Minibinder design against a DUF1858 domain-containing protein

The target is a DUF1858 domain-containing protein from Clostridia.

Target sequence: MKQITGQTMLYELMQGDYNTEAIAEVLSSIGMHCLTCPCALNEAVEDAAMVHGLEPDELVAKLNAAAFSK

Starting binder sequence: SKEEKKAIRLLRLFDEMLENSDEFVKTHPIKEAEKVLENLDLFREVIFSQVSSEEVRNYAAKRVEEEKERAKKVIEERRRN

Here is the predicted structure of the unmutated complex.
């Protein structure tokens, strides 16, 4: 499985063998409903983080922890 | 199964995005509303890459086409006004 980076596009978070539900919960917990937002799927993780006032590296770390969780 | 659980989760997200798209296209700047067309195509591609069921794939393709046509009509009407 690929590590998530700041360059990962939001639609890619739903692909592969990631824990998609855990990823959605992380995004929801910080007010980012990006996976069901009809305009955001073609944005990079780092850009989405900056729009929401978050450090990109911090969001990337949280997404990786969620993506590979059981 | 794991594959079935993922398909169910993706379909739930897909249905929620479809529900959100009608209101989004009516209420947001036209430039942002036009992104809906690209996002619908991307979600269809995600489903096709993760789900092998022809029935699910056909459902997704049909719903995407329907929502794109709806969105295009709304965007066109908004541009005239």
């Amino acid at each position: 499985m690929k590590q998530i980076t700041g360059q990962t596009m939001l639609y890619e978070l739903m692909q592969g063998d990631y824990n998609t539900e855990a990823i959605a919960e992380v995004l929801s917990s910080i007010g980012m409903h990006c996976l069901t937002c009809p305009c955001a799927l073609n944005e990079a993780v780092e850009d989405a983080a900056m729009v929401h006032g978050l450090e990109p590296d911090e969001l990337v770390a949280k997404l990786n922890a969620a993506a590979f969780s059981k | 199964s794991k594959e079935e659980k993922k398909a169910i989760r993706l379909l739930r997200l897909f249905d929620e995005m479809l529900e959100n798209s009608d209101e989004f296209v009516k209420t947001h700047p036209i430039k942002e509303a036009e992104k809906v067309l690209e996002n619908l195509d991307l979600f269809r591609e995600v489903i096709f890459s993760q789900v092998s069921s022809e029935e699910v794939r056909n459902y997704a393709a049909k719903r995407v086409e329907e929502e794109k046509e709806r969105a295009k009509k709304v965007i066109e009407e908004r541009r005239r006004n």

Every structure and every change in binding described here comes from prediction, not from measurement.

1. The first design changes the starting binder by L to E at position 42 and F to W at position 43. If these edits are made, the binder is predicted to bind worse. Both residues sit on helix 2, where L42 rests against target Y11, L41 and N42, and F43 against target M14 and L41. The edited binder cannot be placed reliably. A charge or a larger ring may suit this mostly hydrophobic patch poorly. The starting binder remains the parent sequence, the best so far and the basis for further edits.

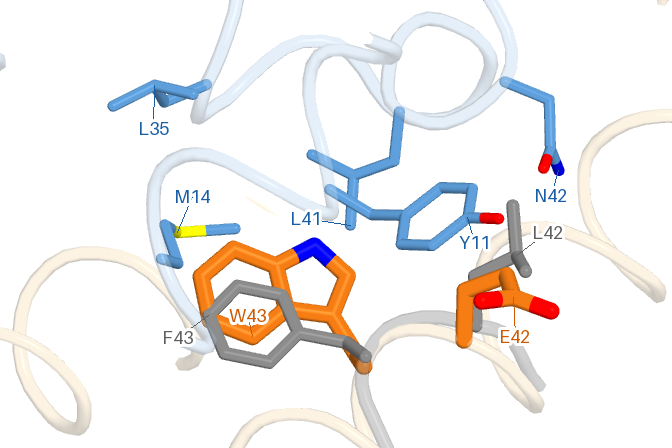
L to E at position 42 and F to W at position 43, with old side chains gray, new ones orange and target Y11, M14, L35, L41 and N42 blue. Here and below, any dashes link polar atoms that lie close in one sampled model; the text follows the consensus of the predictions, so the two can differ.

2. The edits K to Q at position 6 and V to F at position 36 are together predicted to be affinity-reducing. In the parent sequence, K6 on helix 1 hydrogen-bonds to the backbone of target G16, and V36 on helix 2 touches target P38. No dependable complex emerges afterward. Glutamine may lack the reach of lysine, or phenylalanine may crowd the proline, but the two effects cannot be separated.

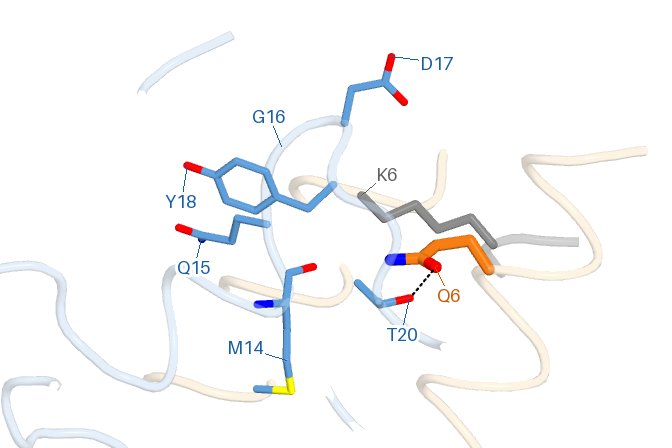
K to Q at position 6, beside target M14, Q15, G16, D17, Y18 and T20.

3. The predicted consequence of R to F at position 9 is greatly strengthened binding. On helix 1, R9 lies against target E21 and forms a salt bridge with it, whereas F9 spreads across target T20, E21 and A24. Binder K6 gains a hydrogen bond to the backbone of target Y18, and binder L13 reaches target L35, while binder K2 loses its salt bridge to target D17. Covering this helical surface with a broad nonpolar ring appears to be worth more than the lost charge pairs. This design becomes the parent sequence.

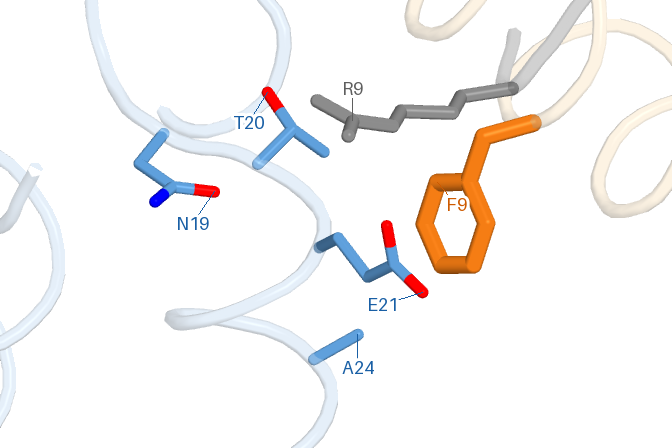
R to F at position 9, with target N19, T20, E21 and A24.

4. If the edits are E to D at position 16 and E to Q at position 38, the binder is expected to bind about equally well. The shorter D16 on helix 1 still meets target T36. On helix 2, Q38 stays against target N42 but lacks the hydrogen bond that E38 makes, which suggests that this bond contributes little. Neither edit is kept.

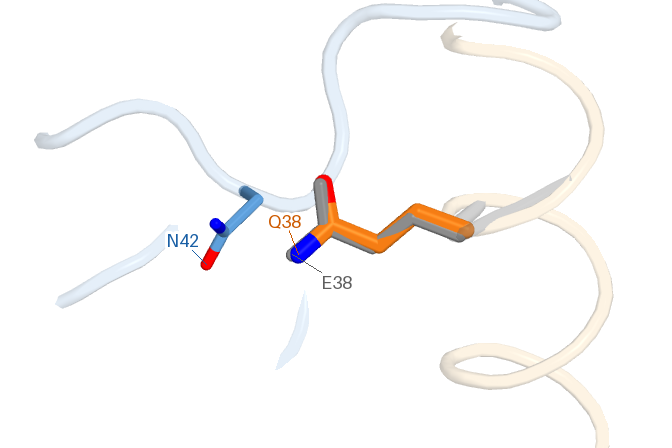
E to Q at position 38, next to target N42.

5. This design combines E to D at position 16, M to Q at position 17, S to F at position 21 and E to Y at position 45. The set is predicted to be strongly affinity-reducing. Binder M17 lies against target T36 and P38, while Q17 meets target C34 instead, and binder D16 has no lasting contact. Binder F21 presses on target P38, which serine only grazes, and position 45 stays at the fringe of target Q15. Binder N20 loses both target P38 and its hydrogen bond to the backbone of target T36. Despite new contacts elsewhere, helix 1 seems to sit less well on this target loop. The parent sequence stands.

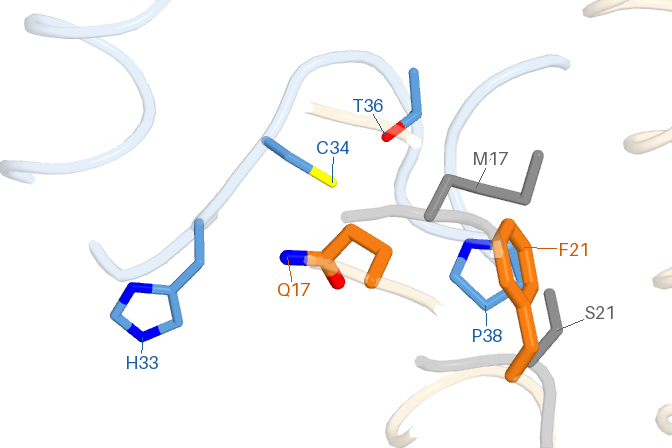
M to Q at position 17 and S to F at position 21, with the old binder laid onto the new pose near target H33, C34, T36 and P38.

6. The computed consequence of F to L at position 9 and Q to E at position 50 is roughly preserved binding. L9 keeps target T20 and E21 but misses A24, and the links from binder K6 to target Y18 and from binder L13 to target L35 disappear. On helix 2, E50 stays against target Q15 and adds a hydrogen bond to the backbone of target G16. Gains and losses may offset each other. The edits are not carried forward.

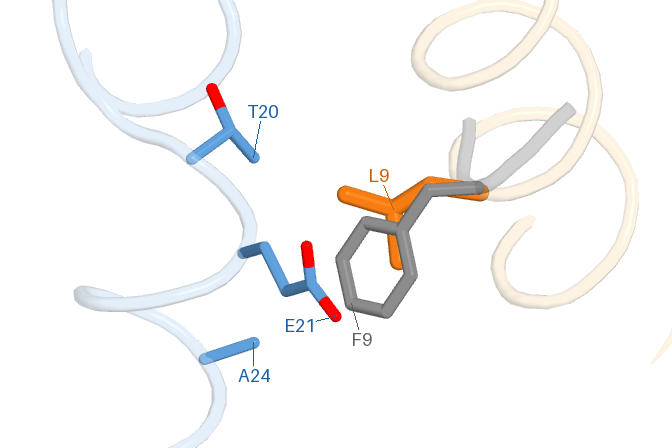
F to L at position 9, facing target T20, E21 and A24.

7. If the binder takes K to R at position 5 and M to F at position 17, it is predicted to bind better. K5 has no stable partner, whereas R5 forms a salt bridge with target E21 from one helical turn before binder F9. F17 keeps the methionine's contacts with target T36 and P38 and extends to target C37 and L41. Binder K35 and E38 let go of target C39 and N42, respectively. The charge pair, the fuller coverage of the loop, or both could explain the gain. Both edits enter the parent sequence.

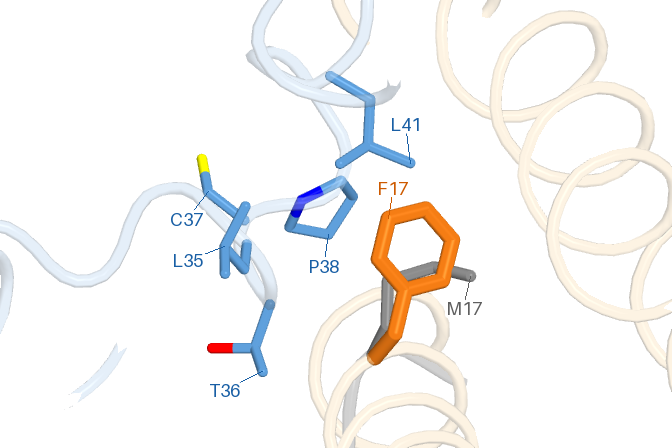
M to F at position 17, among target L35, T36, C37, P38 and L41.

8. Applied to the new parent sequence, F to L at position 9 and Q to E at position 50 are predicted to be affinity-reducing. Leucine again misses target A24, and binder K6 and L13 again lose target Y18 and L35. E50 keeps target Q15 and bonds to the backbone of target G16, but lacks the contact with target M14 that Q50 has in this background. That extra loss may explain the difference from design 6. The pair is dropped.

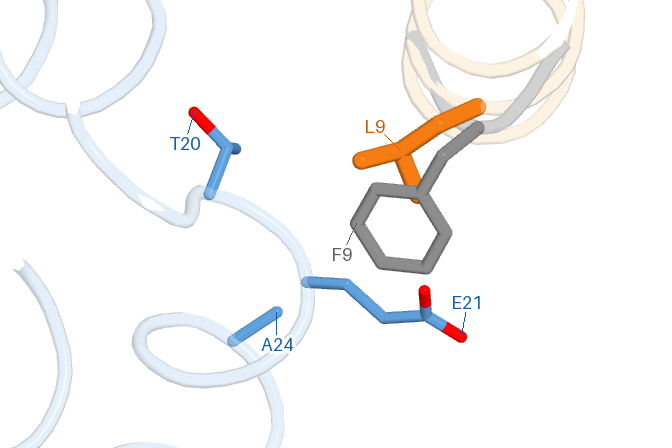
F to L at position 9, with target T20, E21 and A24.

9. The modelled consequence of K to F at position 2 and E to H at position 16 is essentially unchanged binding. Binder K2 sits near the like charge of target K70, while F2 touches target N19. H16 meets target T36 just as glutamate does. Neither helix 1 position appears very selective, and the parent sequence is retained.

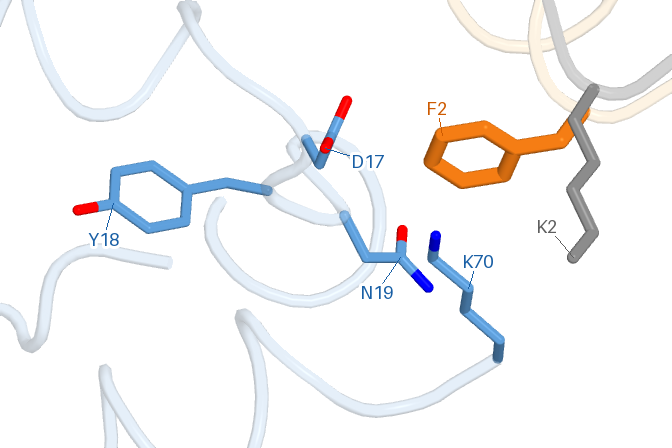
K to F at position 2, near target D17, Y18, N19 and K70.

10. If N to E at position 20 is paired with L to E at position 42, the binder is predicted to bind far worse. Binder E20 still touches target P38 but loses the hydrogen bond to the backbone of target T36, plausibly because a carboxylate cannot donate one as an amide can. Binder E42 keeps target Y11 but gives up target L41 and N42. A new hydrogen bond from binder N39 to target N42 apparently does not compensate. As in design 1, glutamate at position 42 is suspect but not isolated. Neither edit is kept.

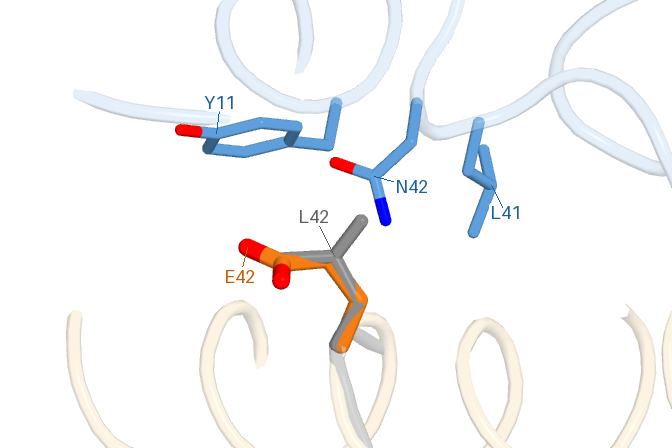
L to E at position 42, beside target Y11, L41 and N42.

11. The edits V to D at position 46 and Q to M at position 50 are computed to be strongly affinity-reducing. In the parent sequence, V46 nestles against target Y11, M14 and Q15, and Q50 also touches the latter two. The edited complex is too uncertain to read contacts from. The cost of burying aspartate against tyrosine and methionine is a likely cause, though M50 may contribute. The design is set aside.

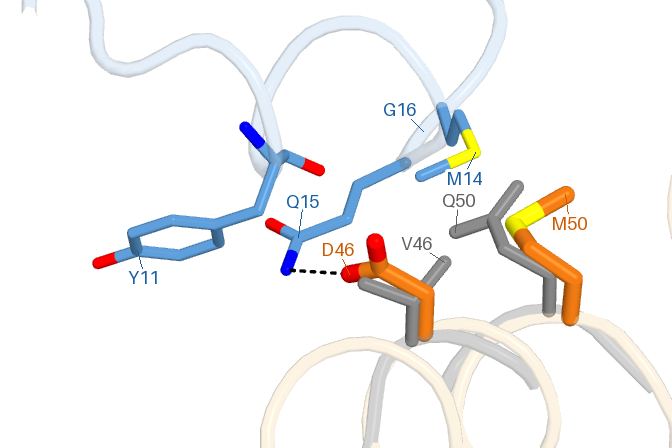
V to D at position 46 and Q to M at position 50, with target Y11, M14, Q15 and G16.

12. This design makes E to A at position 3, S to V at position 21, E to I at position 38 and I to L at position 75. The predicted consequence is strengthened binding. Binder V21 touches target P38 as serine does, but offers the proline ring a more nonpolar surface. Binder I38 just brushes target N42, while position 3 on helix 1 and position 75 on helix 3 make no lasting contact before or after. Binder N39 gains contact with target P38 and a hydrogen bond to the backbone of target C39, although binder L42 loses target L41. A closer fit around the loop is plausible, but no single edit can take the credit. All four join the parent sequence.

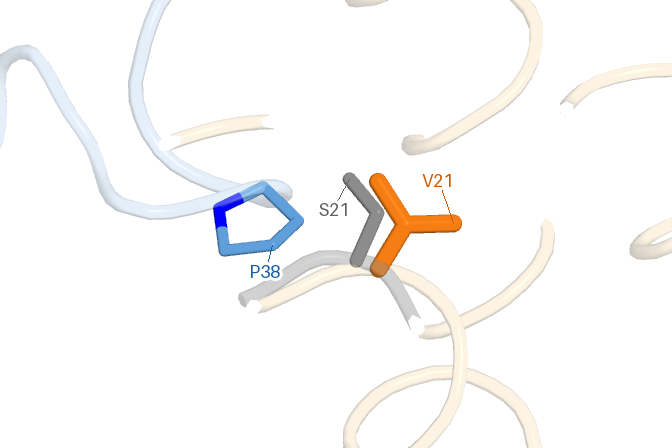
S to V at position 21, next to target P38.

13. If S to P at position 52 is made, the binder is expected to bind about as well as before. This binder loop position does not engage the target with either side chain, so the more rigid proline seems tolerated without being useful. The parent sequence keeps serine.

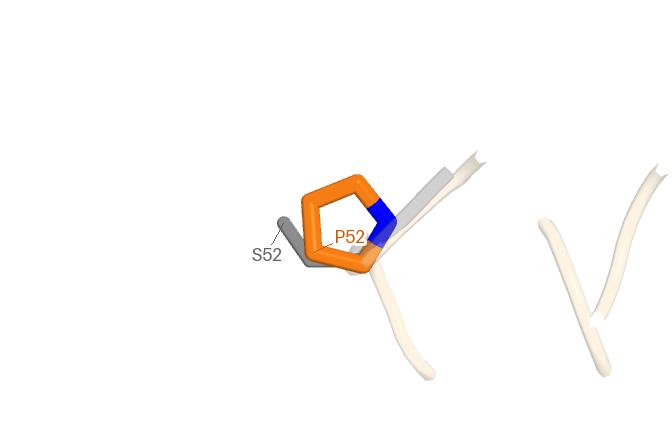
S to P at position 52, with no target residue close enough to draw.

14. On its own, F to L at position 9 is predicted to be affinity-reducing. L9 holds target T20 and E21 but not A24. Once more, binder K6 loses its bond to the backbone of target Y18, and binder L13 loses target L35. With no accompanying edit, the result suggests that hydrophobicity alone is insufficient and that the ring's size and shape matter. F9 stays.

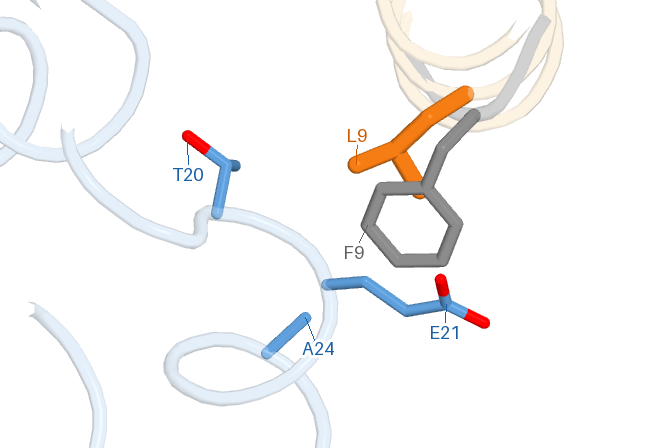
F to L at position 9, shown against target T20, E21 and A24.

15. The computed consequence of D to P at position 22 and A to V at position 71 is strengthened binding. These positions, on helices 1 and 3, have no persistent contact with the target in either form. The interface changes only in that binder N39 now also rests against target C39. The contacts do not really explain the gain, though an effect on the binder's own fold is possible. Both edits pass into the parent sequence.

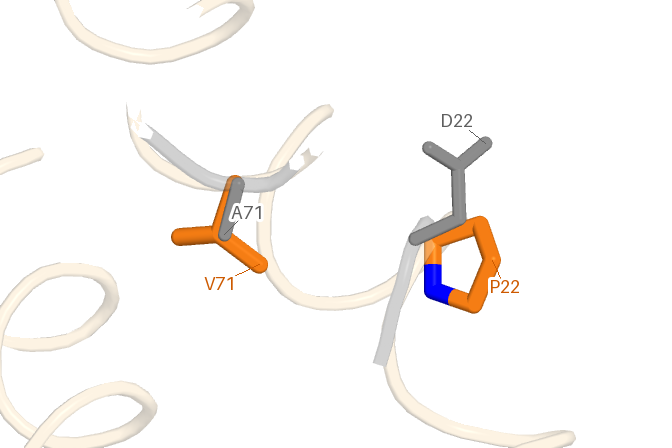
D to P at position 22 and A to V at position 71, with no target residue near enough to show.

16. If F to K at position 9, F to V at position 17, I to R at position 38 and V to P at position 46 are combined, the binder is predicted to bind far worse. The edits remove the rings covering target T20, E21 and A24 and the loop around target P38. They also put a charge near target N42 and a proline, which tends to break helices, where helix 2 meets target Y11, M14 and Q15. No reliable binding arrangement results, and the blame cannot be divided. None is kept.

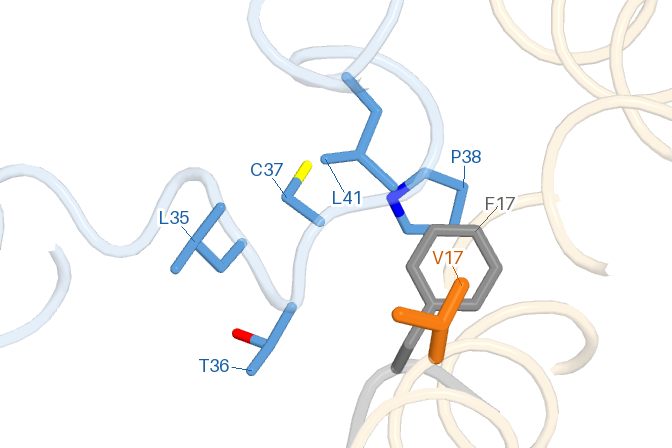
F to V at position 17, with target L35, T36, C37, P38 and L41.

17. The edit F to M at position 9 is modelled as affinity-reducing. M9 touches only target E21, leaving target T20 and A24. Binder R5 also loses its salt bridge to target E21, binder L13 loses target L35, and binder N39 sits less closely against target C39. A flexible chain seems a poor substitute for the flat ring, and the parent sequence is unchanged.

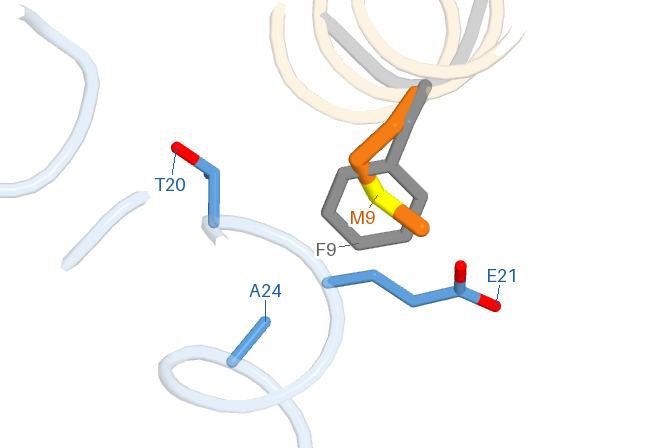
F to M at position 9, beside target T20, E21 and A24.

The best binder overall is design 15, which accumulates the edits of designs 3, 7, 12 and 15. Its interface is modelled with confidence, and it is predicted to bind far better than the starting binder.

Final binder sequence: SKAERKAIFLLRLFDEFLENVPEFVKTHPIKEAEKVLINLDLFREVIFSQVSSEEVRNYAAKRVEEEKERVKKVLEERRRN

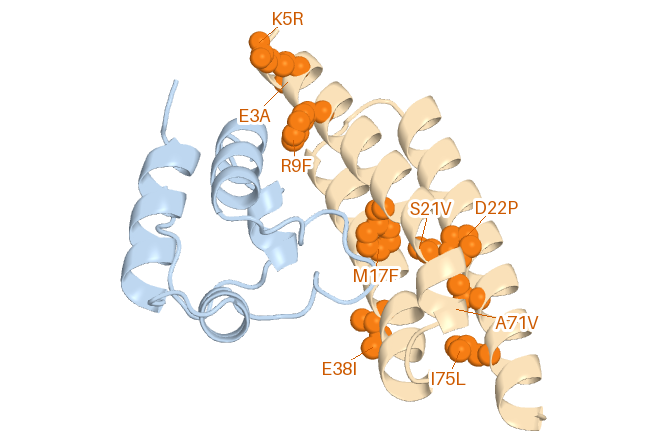
The whole final complex, with the target pale blue, the binder pale orange and side chains that differ from the start as orange spheres.

The predictions favor a binder that uses helices 1 and 2 to cover three parts of the target. Over target T20, E21 and A24, they favor phenylalanine at position 9, which outperforms arginine, leucine and methionine in single-edit comparisons. Nearby, binder R5 pairs with target E21, and binder K6 bonds to the backbone of target G16 and Y18.

Around the target loop from T36 to L41, they favor nonpolar binder residues, namely L13, F17, V21, F24 and V36, with the amides of binder N20 and N39 bonding to its backbone. Against target Y11, M14 and L41, they favor hydrophobic side chains at binder positions 42, 43 and 46. These preferences are less certain, since they rest on contacts and combined edits.

Binder positions 2, 16, 38 and 52 appear more forgiving, and edits away from the interface can help. The predictions argue against giving up the ring at position 9 and, from combined edits only, against acids at positions 20, 42 and 46, a small or polar residue at position 17, and proline at position 46.